A minibinder against a universal stress protein from Burkholderiales

Target sequence: MYEHLLVPVDGSELSNKAIEHSIGLAKMLGASITGFTAEPPLPVLVVEQAAVAYDVATFQEHEKRCEAHAREILEAFAARAKEAGVHFDGQFMITDNVQQGIVDTARKQGCDLIVMATHGRHGLDALIHGSLAKSVLAHSQVPLLILH

Starting binder, 94 residues: GYLRVESESVRVFREDGLVKAEISVKYEGEEEPVRVTLIANSLAGIIRHNPAQLALTGYLAAKGLEPEEARRLLRRLARALAERIEAFRRREAQ

Structure prediction before any mutation:
Amino acid sequence: MYEHLLVPVDGSELSNKAIEHSIGLAKMLGASITGFTAEPPLPVLVVEQAAVAYDVATFQEHEKRCEAHAREILEAFAARAKEAGVHFDGQFMITDNVQQGIVDTARKQGCDLIVMATHGRHGLDALIHGSLAKSVLAHSQVPLLILH
Amino acid sequence: GYLRVESESVRVFREDGLVKAEISVKYEGEEEPVRVTLIANSLAGIIRHNPAQLALTGYLAAKGLEPEEARRLLRRLARALAERIEAFRRREAQ
């Protein structure tokens, strides 16, 4: 029986679907949820064929914006889980490797199921989400539940 | 009012090196079925944690079925999934 769900979210309508369904699932199972969101790092700046470093203030400002955005997403979902009596913990990471962030968070938090939502099973959407699933399962033994 | 189930199906198959168990339920009056898929690296990953119950429980949590209808659907899907797992196991053994 699954006891601890990892639910990646990004604040989209699609992730709202994942939160609603995962809360219902967790309630039925008596499981807890870890919500996870990945925030993008500052893009690499290239001027005249060379990478240019950001100053410290710019870097720190970006980190604050990422934390604030992640907290907004995760606190909204924590409130929904609390209403349902489901234990919820929020985690975020600044990374452009979303798959690794999911795997690392699941391992660190002791999650035994990853729950994700997708727009559909066929077409380009299914291929894009299938590629993410392959990447996650290449590095994790934790099964993946896809909500279509 | 409560939703009514029109049809349901279960598939267990290998795709892109991964093992997948797909459950689909069509409700009367809805254009598209509701689908969930459990994906793992192997059949053992599918069955290790009672995936039939998990997939059906998550599905039921998302829908407004009458509780007794939900239990009957759950039993049908669990039976269908067990049958599809056995058929998959036989195909892989050949």

The site centred on the target's last strand, L144 to L147. In the starting model, the binder's third strand ran alongside it, with backbone hydrogen bonds from binder R35, T37 and I39 to target H148, I146 and L144, respectively. Binder D16, L18 and N41 met a neighbouring target helix at K134 and L137, while binder H49 rested against target Y2.

Nothing was tested at the bench: all structures and effects on binding are a model's predictions. Each step made one substitution in the template, the best binder up to that point.

Step 1. A61->N lowered predicted affinity. This alanine, in the binder's first helix, had no persistent target contact, and the variant could not be placed reliably, so the cause was uncertain. Asparagine is a poorer helix former than alanine, which may have mattered.

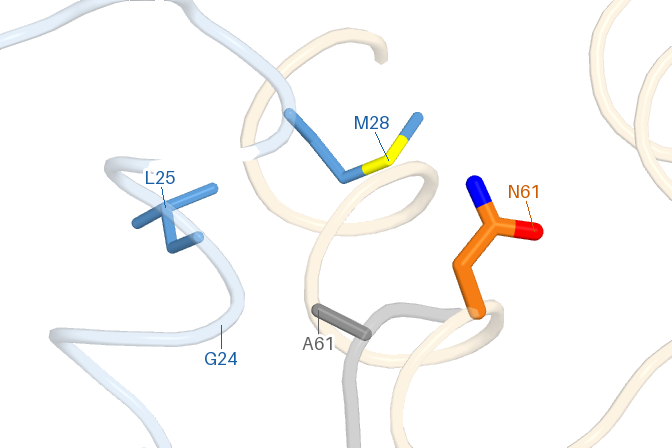
A61->N near target G24, L25 and M28, with the old side chain in gray, the new one in orange and target residues in blue. In every panel, a dashed line is a polar contact in that particular model; a bond that most other predictions lack is treated as absent in the text.

Step 2. K20->V left predicted affinity essentially unchanged. The lysine, on the binder's second strand, had not engaged the target, whereas valine packed against target L124 and I128. Binder E15 and D16 also found new partners, but L18 lost target K134, N41 lost its packing against L137, and E15 came near the like charge of target D125. Gains and losses apparently cancelled, and the template kept its lysine.

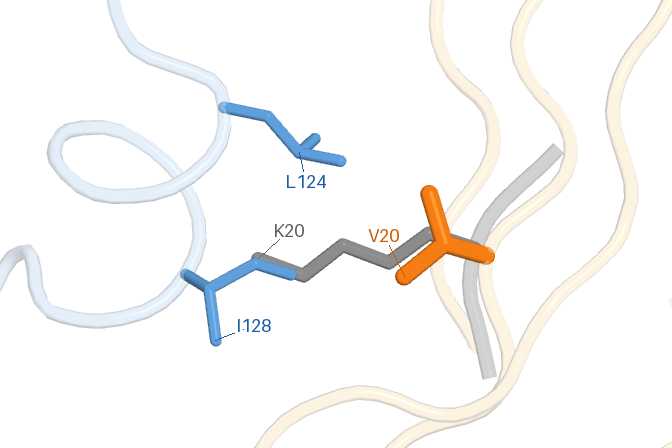
K20->V beside target L124 and I128.

Step 3. With E8->D, predicted affinity was higher. Neither side chain at this position on the binder's first strand made steady contact with the target. The substitution preserved the charge and removed one methylene group, and the contacts did not account for the gain. D8 entered the template.

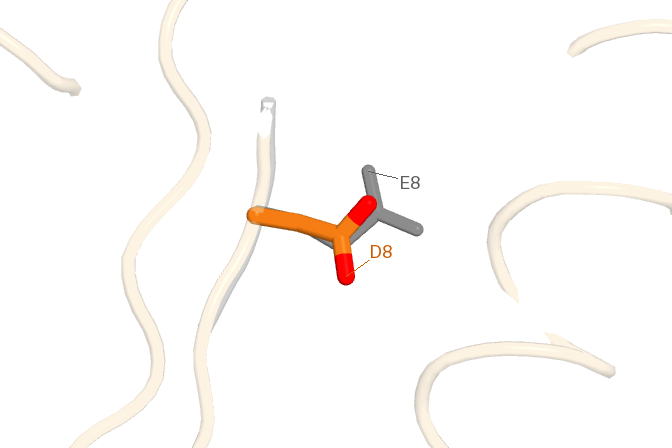
E8->D, with no target residue near enough to draw.

Step 4. Predicted affinity was lower after Y59->F. The tyrosine, in the binder's first helix, had leaned on target H21, but phenylalanine held no lasting contact. Since only the hydroxyl was removed, that group probably helped position the ring.

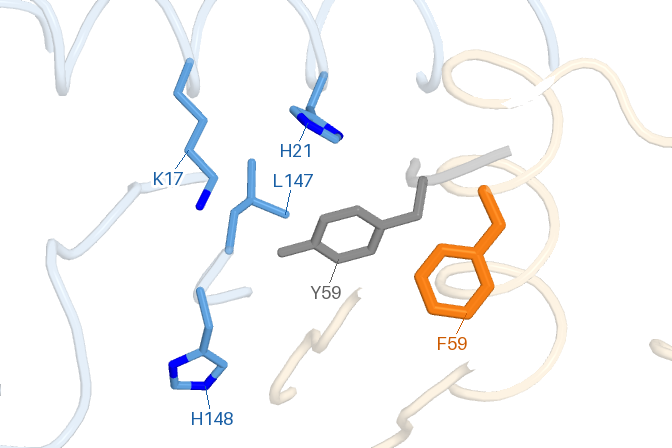
Y59->F with target K17, H21, L147 and H148.

Step 5. L38->T gave much lower predicted affinity. From the binder's pairing strand, leucine had packed against target L145. The threonine variant had no dependable docked position, leaving its contacts unknown. A short, polar side chain was probably a poor fit for this hydrophobic spot.

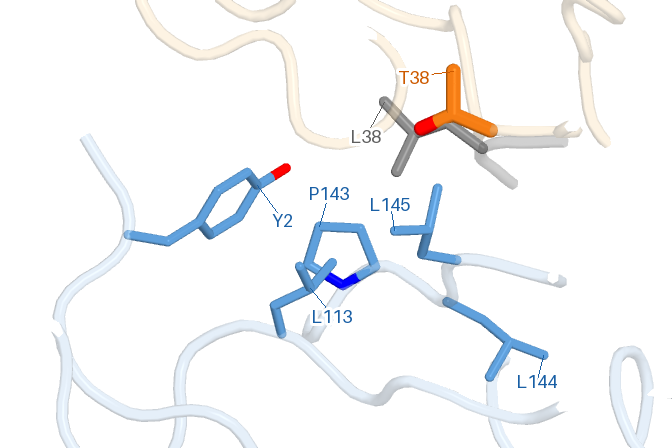
L38->T laid onto the earlier pose, with target Y2, L113, P143, L144 and L145.

Step 6. K63->Q raised predicted affinity. The lysine, in the binder's first helix, had no regular target partner, and glutamine only grazed target H21. One turn away, however, binder L60 gained contact with target L147. Removing the positive charge may have let the helix settle against the target. Q63 joined D8 in the template.

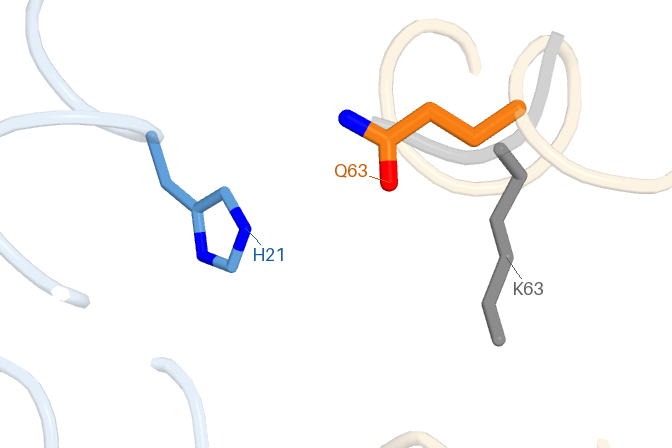
K63->Q beside target H21.

Step 7. For Y59->R, predicted affinity was lower. In the current template, the tyrosine lay across H21, G24 and M28 of a target helix, whereas arginine merely brushed H21. The binder shifted, gaining contact between its V36 and target L147 but separating its A40, Q53 and L56 from target P143, L145 and L25. Together with step 4, this suggested that the position needed both the ring and the hydroxyl.

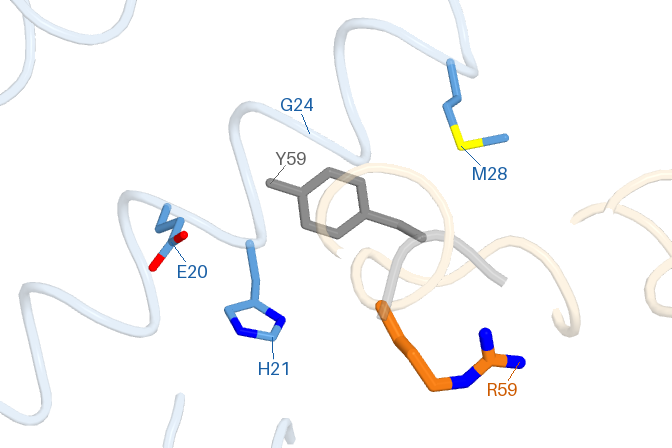
Y59->R with target E20, H21, G24 and M28.

Step 8. L38->F lowered predicted affinity sharply. The ring reached target Y2, L113 and P143 but gave up leucine's partner, L145. Binder A40 and H49 also lost target P143, and Q53 lost L145. With threonine and phenylalanine both disfavoured, the position appeared to require leucine's size and shape as well as its hydrophobicity.

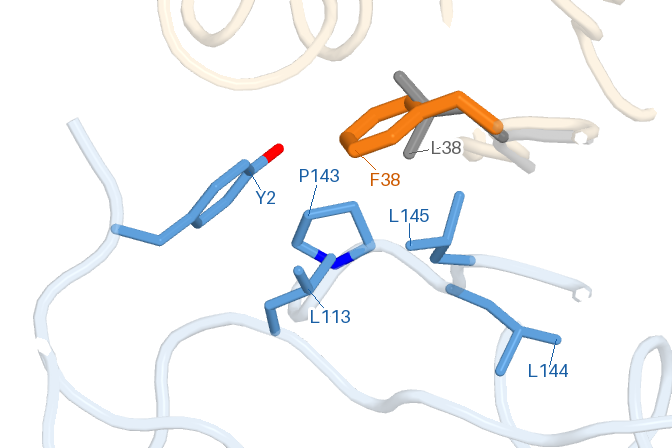
L38->F among target Y2, L113, P143, L144 and L145.

Step 9. Predicted affinity was far lower with I39->E. Isoleucine had extended from the binder's pairing strand to target A133, L137 and I146. Glutamate kept the backbone hydrogen bond to target L144 but packed only against I146. Binder L18, A40 and Y59 lost contacts too, although H49 gained a hydrogen bond to target Y2. Placing a carboxylate in this nonpolar patch probably cost both packing and hydration.

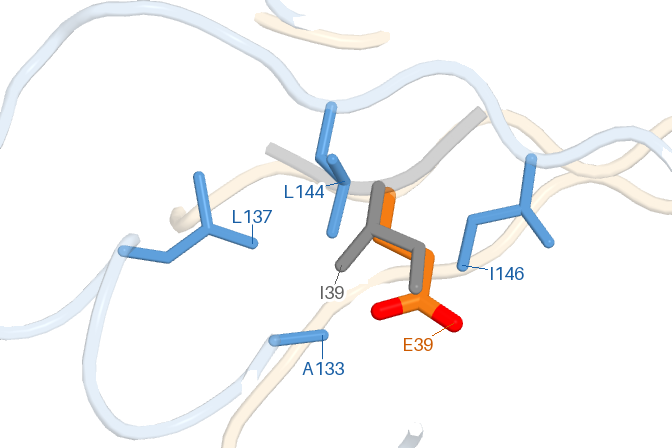
I39->E with target A133, L137, L144 and I146.

Step 10. L60->I produced a large fall in predicted affinity. Both isomers reached target H21 and L147 from the binder's first helix, so the differences lay elsewhere. Binder V36 gained target L147, while L18, Q53 and L56 lost target A133, L145 and L25. Isoleucine branches next to the backbone and may have disturbed how the helix sat.

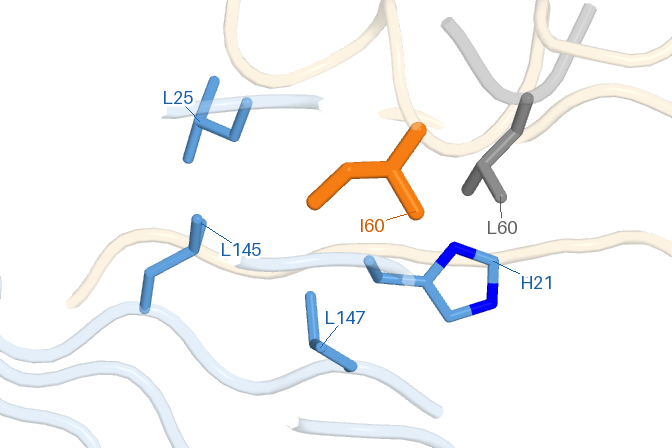
L60->I with target H21, L25, L145 and L147.

Step 11. H49->K resulted in lower predicted affinity. In the template, this histidine of the binder's first helix rested on target P143. Lysine instead packed against target M1 and Y2, hydrogen-bonded to the M1 backbone and formed a salt bridge with D112. Meanwhile binder A40 lost P143, Q53 lost L145, and V36 exchanged L145 for L147. The new contacts at the rim evidently did not repay the central packing.

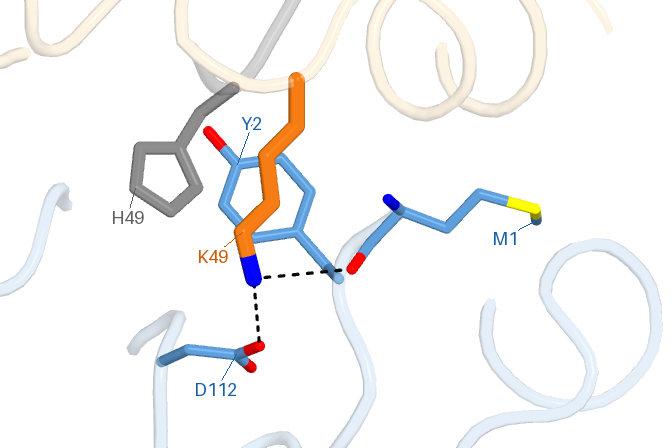
H49->K with target M1, Y2 and D112, the old binder laid onto the new pose.

Step 12. After D16->S, predicted affinity was much lower. The aspartate, in a binder loop, had lain against target K134. No trustworthy arrangement emerged for the variant, so any explanation was tentative. A negative charge beside that lysine may have helped, although no salt bridge was identified.

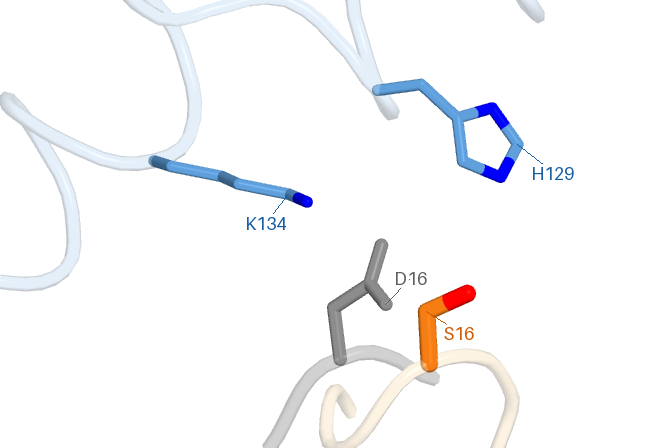
D16->S near target H129 and K134.

Step 13. E32->K lowered predicted affinity substantially. Neither residue at this binder loop position engaged the target, yet binder A40 lost target P143 and L56 lost L25. The charge reversal may have acted through the binder's fold or at long range, but local contacts offered no explanation.

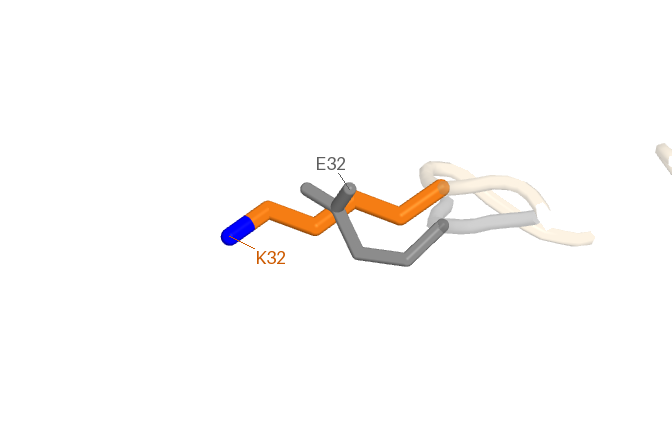
E32->K, the old binder laid onto the new pose, with no target residue near enough to draw.

Step 14. Much lower predicted affinity followed L56->Q. From the binder's first helix, leucine had bridged target L25 and L145, whereas glutamine met L29 in a displaced complex. Binder H49 and Q53 moved to target M1, and T57 took up contact with L145 as V36 and Q53 lost it. A polar amide seemed unable to anchor the helix between the target leucines.

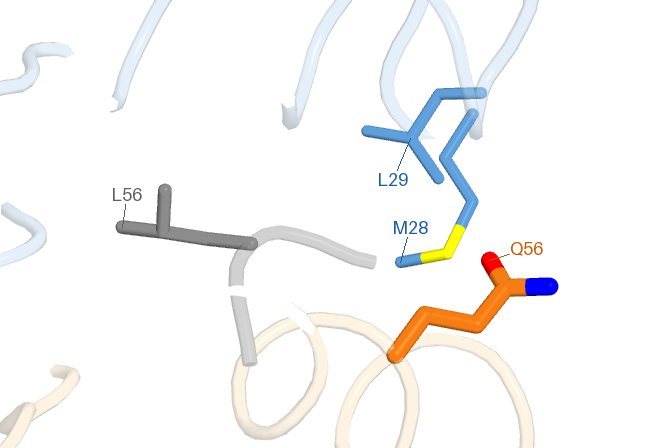
L56->Q with target M28 and L29, the old binder laid onto the new pose.

Step 15. With T37->Y, predicted affinity was far lower. Tyrosine preserved the pairing strand's backbone bond to target I146 and reached L124, but lost threonine's hydrogen bond to H148. The binder moved, and its L18, R35 and A40 lost packing against target A133, H148 and P143, while V36 gained L147. The ring was probably too bulky to stand in for a compact hydrogen-bonding group.

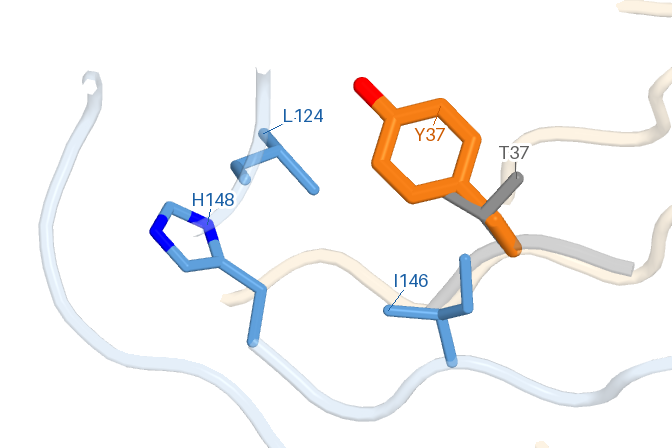
T37->Y with target L124, I146 and H148.

The best design was the template from step 6, carrying E8->D and K63->Q. Its predicted affinity was much higher than that of the starting binder, and its interface was modelled with confidence.

Final sequence: GYLRVESDSVRVFREDGLVKAEISVKYEGEEEPVRVTLIANSLAGIIRHNPAQLALTGYLAAQGLEPEEARRLLRRLARALAERIEAFRRREAQ

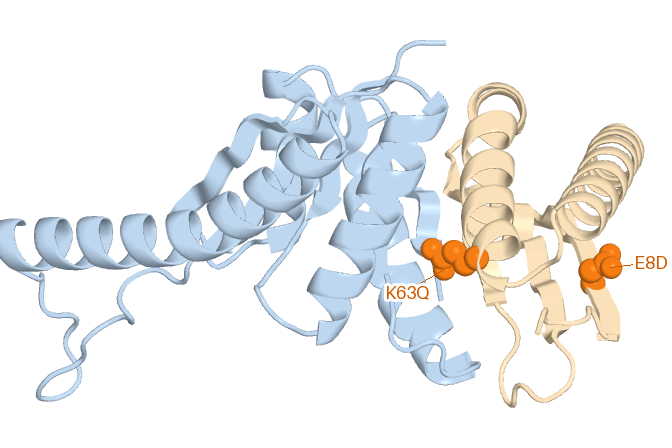
The final complex, with the target in pale blue, the binder in pale orange and the side chains that differ from the start as orange spheres.

The predictions favoured a binder that paired with the target's last strand through the backbones of R35, T37 and I39. Along that binder strand, they preferred a small hydrogen-bonding residue at 37 for target H148, leucine at 38 for L145, and a nonpolar side chain at 39 for A133, L137 and I146. On one flank, binder D16 lay against target K134, L18 covered A133 and L137, and N41 hydrogen-bonded to Q141 and the backbones of L137 and S140, though of these only D16 was varied.

On the other flank, the models favoured a binder helix presenting histidine at 49 to target P143, leucine at 56 to L25 and L145, tyrosine at 59 to H21, G24 and M28, and leucine at 60 to H21 and L147. Glutamine was preferred to lysine at 63 and, away from the interface, aspartate to glutamate at 8. The changes to avoid were polar groups at 38, 39 or 56, large rings at 37 or 38, altered branching at 60, loss of the acids at 16 or 32, asparagine at 61, and new peripheral contacts gained at the expense of packing around target P143 and L145.